# Mutations of a minibinder against a bacterial DUF1285 domain-containing protein

The binder covered a surface of a bacterial DUF1285 domain-containing protein where helix, strand and loop residues formed a hydrophobic patch with a largely acidic border. All structures and binding outcomes were predicted by computer, and none was measured.

Target sequence: MPQDNVPARVWNYRLDTEGKLWHEGSVFDDPDILKFFMRKMELLPDGRCFALCQGEECYFEAEDTVYVVQSVQILPDRVVLHFQGDYQEDLDPKTLYVGKDNVLYCQVRGGSFAARFNRKPYLELAQLIEYDAEAKRYFLALRGQRFVISGI

Starting 64-residue binder: MSIEEEFKKEYKKAAKEIKEKGYKEFWILFQHVKHFYKNGYKRASKKELKKYIEYLKEILKRLS

Predicted starting complex, target first:
Amino acid sequence: MPQDNVPARVWNYRLDTEGKLWHEGSVFDDPDILKFFMRKMELLPDGRCFALCQGEECYFEAEDTVYVVQSVQILPDRVVLHFQGDYQEDLDPKTLYVGKDNVLYCQVRGGSFAARFNRKPYLELAQLIEYDAEAKRYFLALRGQRFVISGI
Amino acid sequence: MSIEEEFKKEYKKAAKEIKEKGYKEFWILFQHVKHFYKNGYKRASKKELKKYIEYLKEILKRLS
Repeated sequence: MPQDNVPARVWNYRLDTEGKLWHEGSVFDDPDILKFFMRKMELLPDGRCFALCQGEECYFEAEDTVYVVQSVQILPDRVVLHFQGDYQEDLDPKTLYVGKDNVLYCQVRGGSFAARFNRKPYLELAQLIEYDAEAKRYFLALRGQRFVISGI
Repeated sequence: MSIEEEFKKEYKKAAKEIKEKGYKEFWILFQHVKHFYKNGYKRASKKELKKYIEYLKEILKRLS
């Protein structure tokens, strides 16, 4: 059966450090594609990032992370992270860490993915970041608790 | 009708039908055609236009 032998269509994308979605040198900034991908990307066992769309296979490579925080909304009891495609998650402050090149990260999508904070969203979050001189540690202050930021 | 005019006409037909069926029918192939319509089709080669017309034929067939 000829149709049964046709391989699934494959799409290859790249996420840059600003969170822009690239395909073959062109930026896809349409909300519909970003809305779908931010909610549907999954991490495969071999480490590849993948989404399935009606039988078509979409693979994603990251310059650093596939999730890049665009802005931060501080509420009394939680912090909302805003991503491309109108995707949002509450920050899990226990997952904050400083990685290579002094960049702040957290975990998103239930811990499957790292998300990076560039300068602007970091400065928005910094309102809640305090230094404990005795412990020589930075922490996020939220809900009357202190959440130590790992890696520094 | 030029190949560019054919592409434009078929794109507008597909876009209308997809809008009428709603956002729930997300389709990556259409997103690529939409991007091409918005960003490149007026400067595209005949080969590229034929490729995207073939994508539109596939889209319209599945919508029918």

Initially, the binder's second helix set Ile28, Leu29 and His32 against target Trp11, while its third helix paired Glu58 with target Arg9. Each mutant was made from, and compared with, the best design so far, termed the incumbent.

## I28F, Q31R and K51R

For this binder, I28F, Q31R and K51R together were predicted to help binding. Binder Phe28 kept isoleucine's hydrophobic partners and also reached target Cys58. Where glutamine had met only target Ile33, binder Arg31 added salt bridges to target Asp30 and Asp32, and binder Arg51 newly paired with target Glu24. The pose shifted, bringing binder Trp27 against target Ile33. Fuller packing and complementary charge probably contributed, and all three mutations were carried forward.

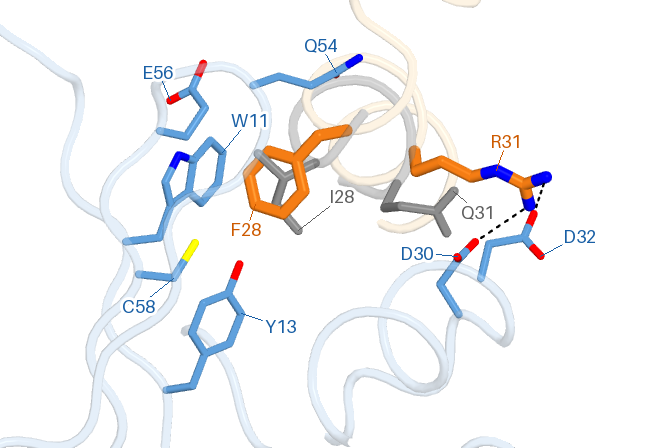
I28F and Q31R with target Trp11, Asp30, Asp32 and Cys58, showing old side chains in gray, new ones in orange and target residues in blue. Dashes in these pictures mark polar contacts in a single prediction; the text counts only contacts that most of the models share.

## F28M, H32V and R51H

When F28M, H32V and R51H entered the incumbent, predicted binding was greatly weakened. In a shifted pose, binder Met28 lost target Trp11 and Phe37, binder Val32 lacked histidine's hydrogen bond to target Tyr13, and binder His51 left target Glu24 for Arg9 and Trp11. Any of these losses could have mattered.

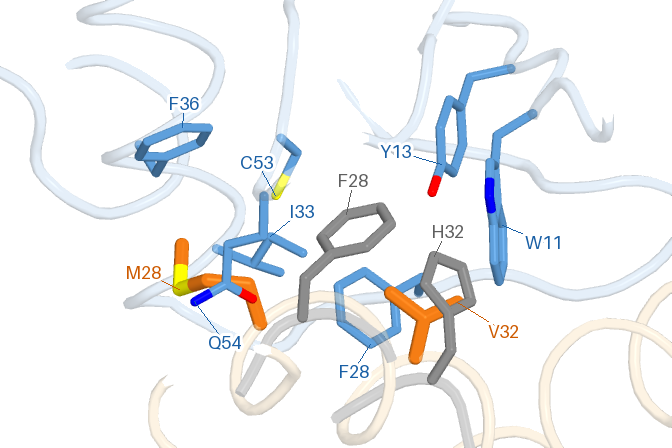
F28M and H32V with target Trp11, Tyr13 and Ile33.

## F26S, L29D and R31K

The F26S, L29D and R31K mutant was modelled as much looser than the incumbent. Binder Lys31 retained arginine's salt bridges, and binder Phe26 had only grazed the target. Binder Asp29, however, traded leucine's packing against target Arg9 and Trp11 for a salt bridge to that arginine, possibly a poor exchange.

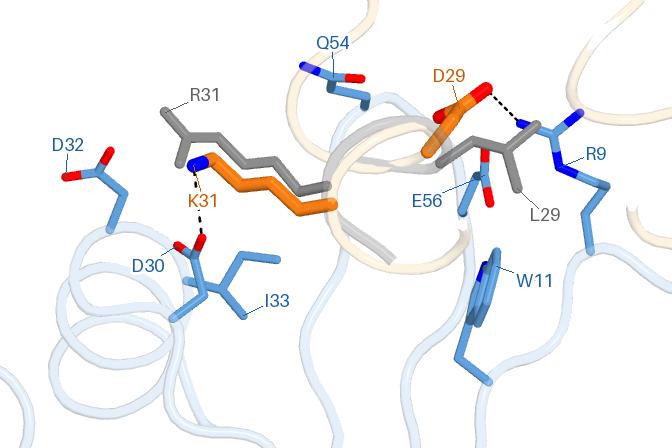
R31K and L29D with target Arg9, Trp11, Asp30 and Asp32.

## F28T, R31F and E58F

When F28T, R31F and E58F were introduced, the computed complex was far weaker. The pose shifted, and the small binder Thr28 hydrogen-bonded to target Glu56 but lost target Ile33, Phe37 and Cys53. Neither new phenylalanine could preserve the salt bridges of binder Arg31 and Glu58.

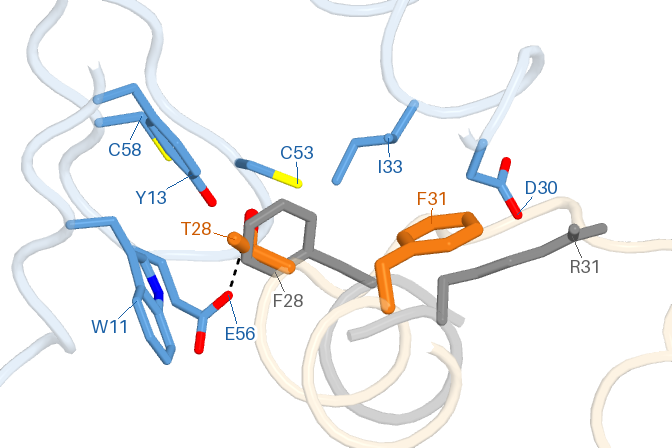
F28T and R31F with target Asp30, Ile33 and Glu56.

## F26I, F28L and E48D

F26I, F28L and E48D were expected to render the binder far less potent at binding. As the pose moved, binder Leu28 reached only target Ile33 and Phe36, while binder Ile26 and Asp48 made no lasting contact. Hydrophobicity alone apparently did not replace a broad aromatic ring.

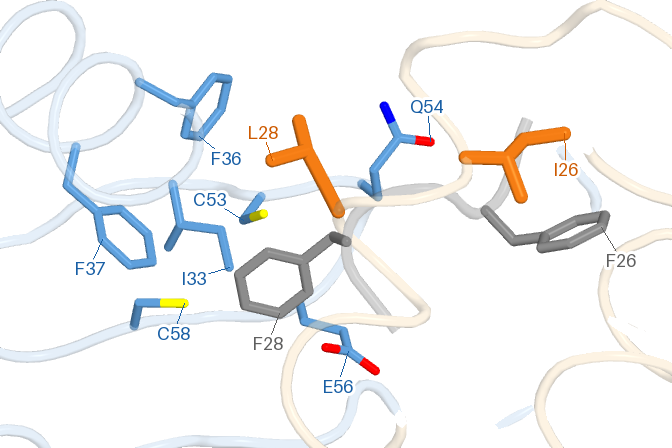
F28L and F26I with target Ile33, Phe36 and Phe37.

## F28H and E58L

F28H with E58L was predicted to hinder binding severely. Binder His28 hydrogen-bonded to target Tyr13 and Glu56 but lost target Phe37 and Cys58, suggesting that a smaller, polar ring suited the patch poorly. Binder Leu58 still touched target Arg9, without the salt bridge.

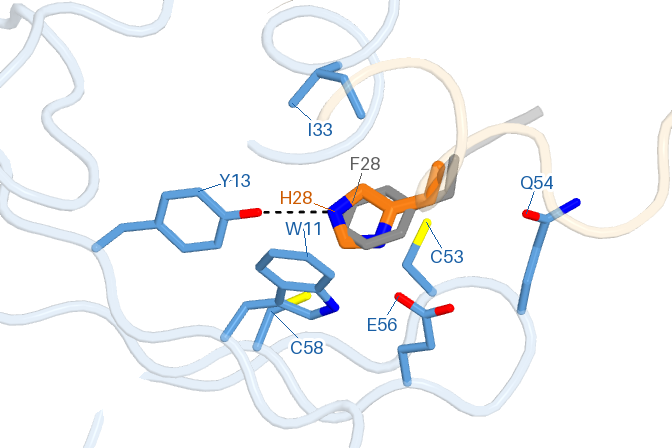
F28H with target Tyr13, Glu56 and Cys58.

## R31Y and R51P

With R31Y and R51P in the incumbent, modelled binding was weakened. Binder Tyr31 lay against target Asp30 and Ile33 without arginine's charge pairing. Binder Pro51 lost the bridge to target Glu24 and may also have strained its helix.

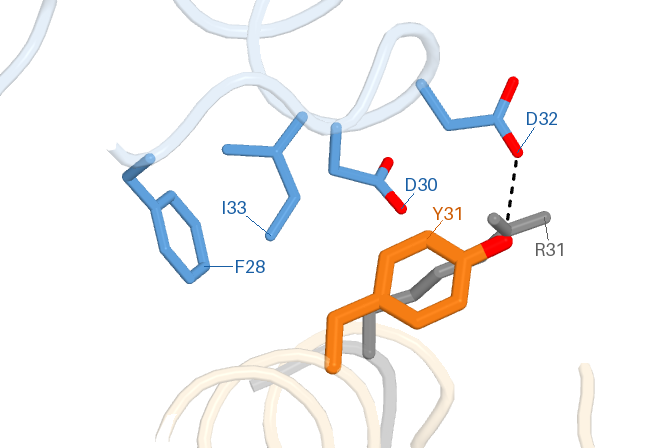
R31Y with target Asp30, Asp32 and Ile33.

## R31F, H35D and E58R

The R31F, H35D and E58R mutant was predicted to be far looser. It could not be placed reliably, so its contacts were unknown. Plausibly, removing binder Arg31's salt bridges, adding an acid near the target's acidic loop and facing target Arg9 with another arginine spoiled the charge match.

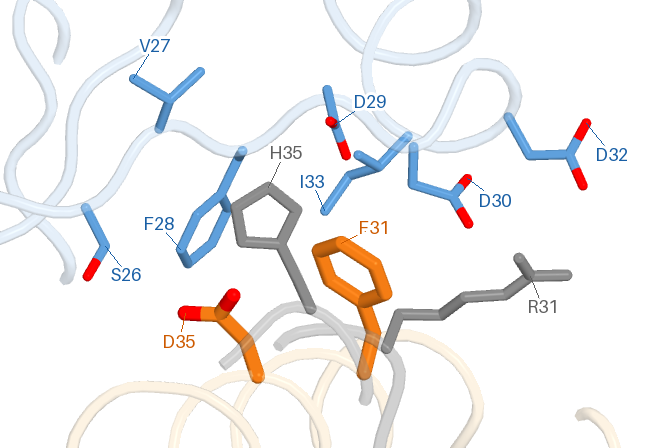
R31F and H35D with target Asp29, Asp30 and Asp32.

## E25M and Y55Q

Introducing E25M and Y55Q gave a weaker predicted complex. Binder Met25 kept the backbone hydrogen bond to target Gln54, whereas binder Gln55 only brushed target Arg9 and Trp11, against which tyrosine had rested. The missing ring seemed the likelier cause.

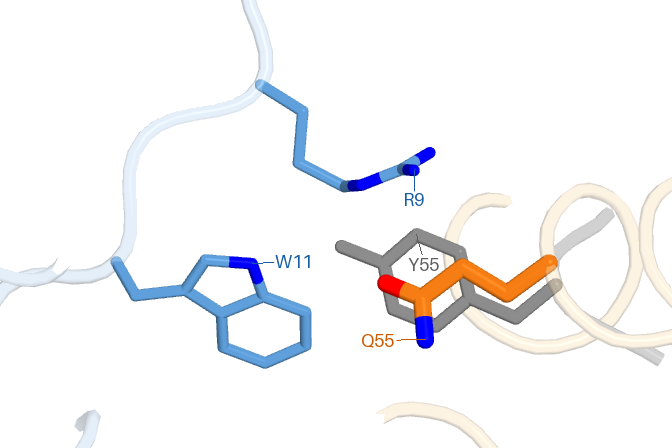
Y55Q with target Arg9 and Trp11.

## R31I, E48D and E58L

R31I, E48D and E58L were expected to make the binder less potent at binding. Binder Ile31 touched target Phe28, Asp30 and Ile33, but the salt bridges from binder positions 31 and 58 disappeared. Binder Asp48 no longer held a like charge near target Glu24, which apparently did not compensate.

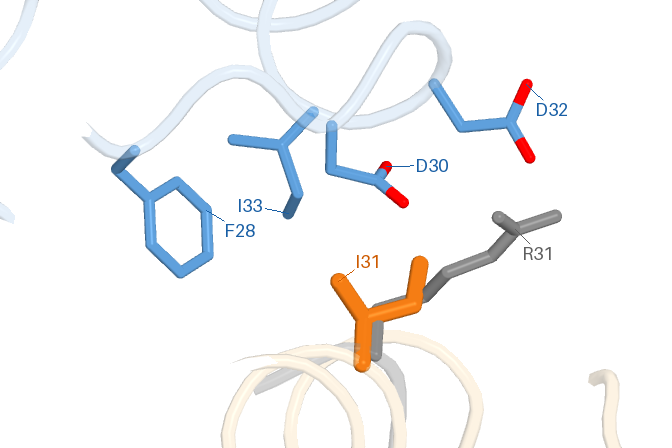
R31I with target Phe28, Asp30 and Ile33.

## H35L, E48K and Y52K

For this binder, H35L, E48K and Y52K greatly hindered predicted binding. No dependable pose emerged. Leucine could not reproduce binder His35's hydrogen bond to the backbone of target Val27, one possible explanation. The effects of the lysines, both replacing residues near target Glu24, remained unresolved.

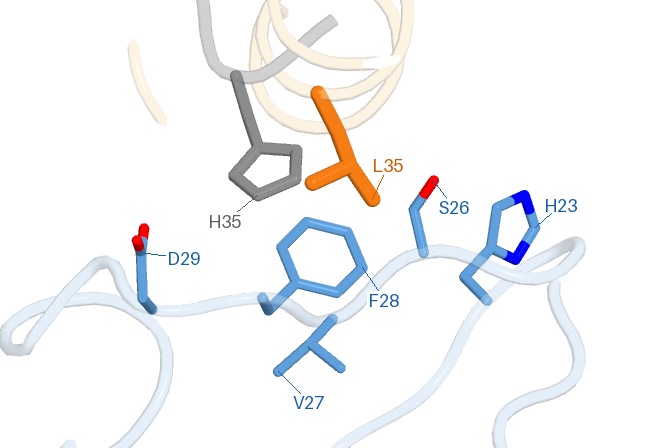
H35L with target Val27, Phe28 and Asp29.

## R31E and Y55D

When R31E and Y55D were made in the incumbent, computed binding fell sharply. Binder Glu31 faced target Asp30 with like charge, presumably turning attraction into repulsion. Binder Asp55 exchanged aromatic packing for a salt bridge to target Arg9, while binder Arg51 and Glu58 lost their bridges.

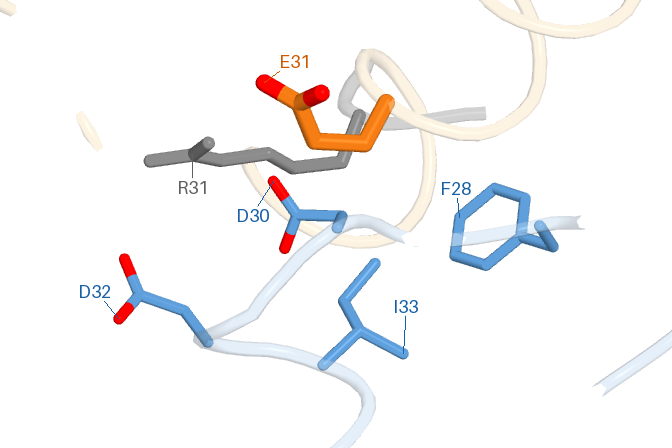
R31E with target Asp30 and Asp32.

## F28G and E48S

The F28G and E48S mutant was modelled as far looser than the incumbent. Its placement was uncertain. Glycine removed the ring that had spanned target Trp11, Ile33 and Phe37, and its flexibility may also have destabilized the binder's second helix.

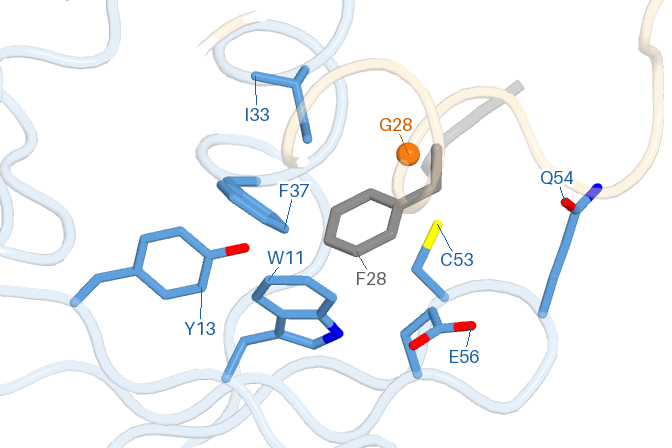
F28G with target Trp11, Ile33 and Phe37.

## G40N and E48L

When G40N and E48L were introduced, the predicted complex was tighter. Binder Leu48 rested against target Glu24, probably relieving the repulsion from the former glutamate. Binder Asn40 lightly touched target Ser26, where glycine had made no stable contact, and binder His35 gained a hydrogen bond to the backbone of target Asp29. Neither mutation was tested alone, and both were carried forward.

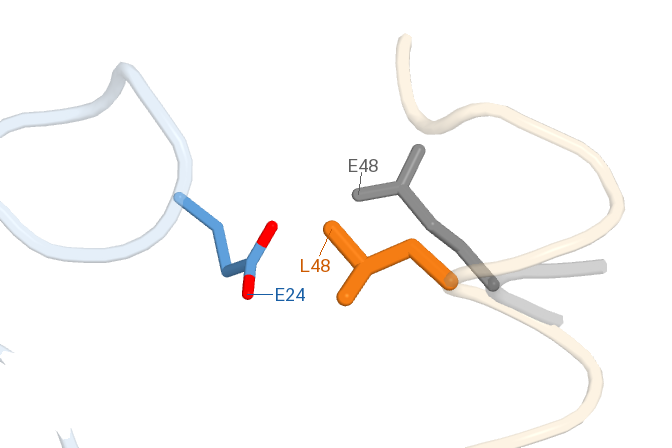
E48L with target Glu24.

## K24P, F26V and E58R

K24P, F26V and E58R were expected to leave the binder much less potent at binding than the new incumbent. The pose was different. Binder Pro24 lost lysine's backbone hydrogen bond to target Gln54 and lay against target Phe28, Ile33 and Cys53. Binder Val26 met target Gln54 and Glu56, and binder Arg58 lost target Arg9. The rearrangement obscured individual effects.

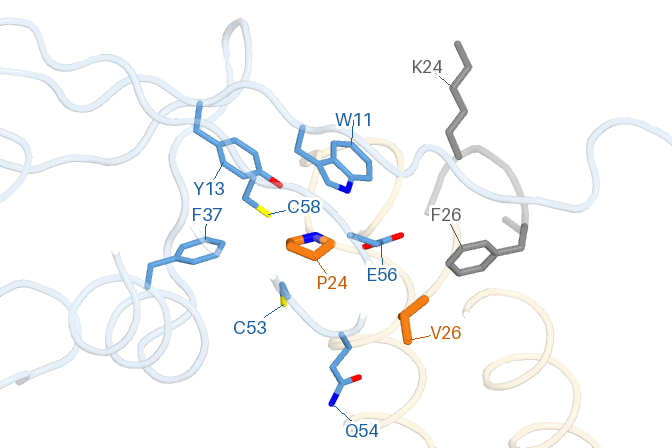
K24P and F26V with target Cys53, Gln54 and Glu56, the old binder laid onto the new pose.

## L29E, R31E and L48W

L29E, R31E and L48W were predicted to hinder binding strongly. No trustworthy pose was found. The glutamates replaced a leucine beside target Trp11 and an arginine paired with target aspartates, probably mismatching both sites. Whether tryptophan fitted beside target Glu24 was unclear.

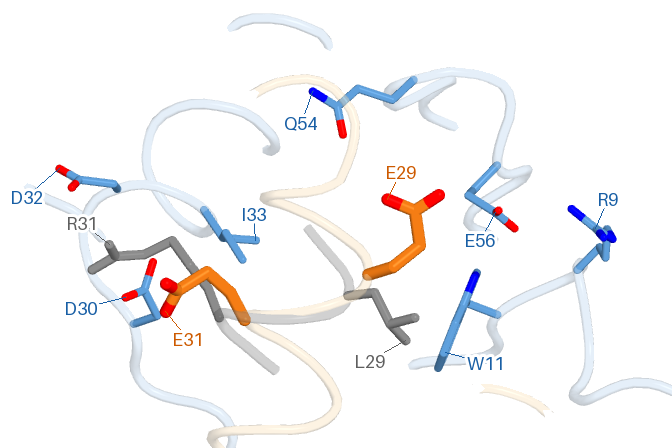
R31E and L29E with target Arg9, Trp11, Asp30 and Asp32.

## The final design and what the target favored

The best design carried I28F, Q31R, G40N, E48L and K51R. It was predicted to bind far better than the start, with a confidently modelled interface.

Final sequence: MSIEEEFKKEYKKAAKEIKEKGYKEFWFLFRHVKHFYKNNYKRASKKLLKRYIEYLKEILKRLS

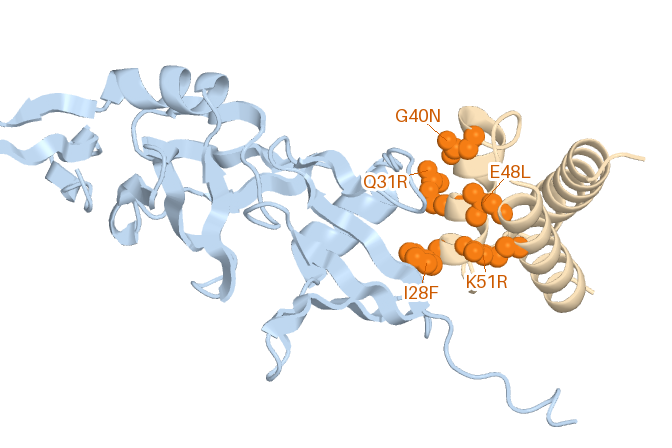
The whole final complex, with the target pale blue, the binder pale orange and side chains differing from the start as orange spheres.

The predictions favored a hydrophobic center, with binder Phe28 spanning target Trp11, Ile33 and Phe37, supported by binder Trp27, Leu29 and Tyr55. Binder His32 and His35 combined ring packing with hydrogen bonds. Around this center, the preferred residues were binder Arg31 facing target Asp30 and Asp32, binder Arg51 and an uncharged Leu48 facing target Glu24, and binder Glu58 facing target Arg9.

The predictions disfavored smaller or nonaromatic residues at binder position 28, acids at 29 and 31, loss of the rings at 32, 35 and 55, and removal of the surrounding salt bridges. Because mutations always came in groups, these preferences for single positions remained inferences.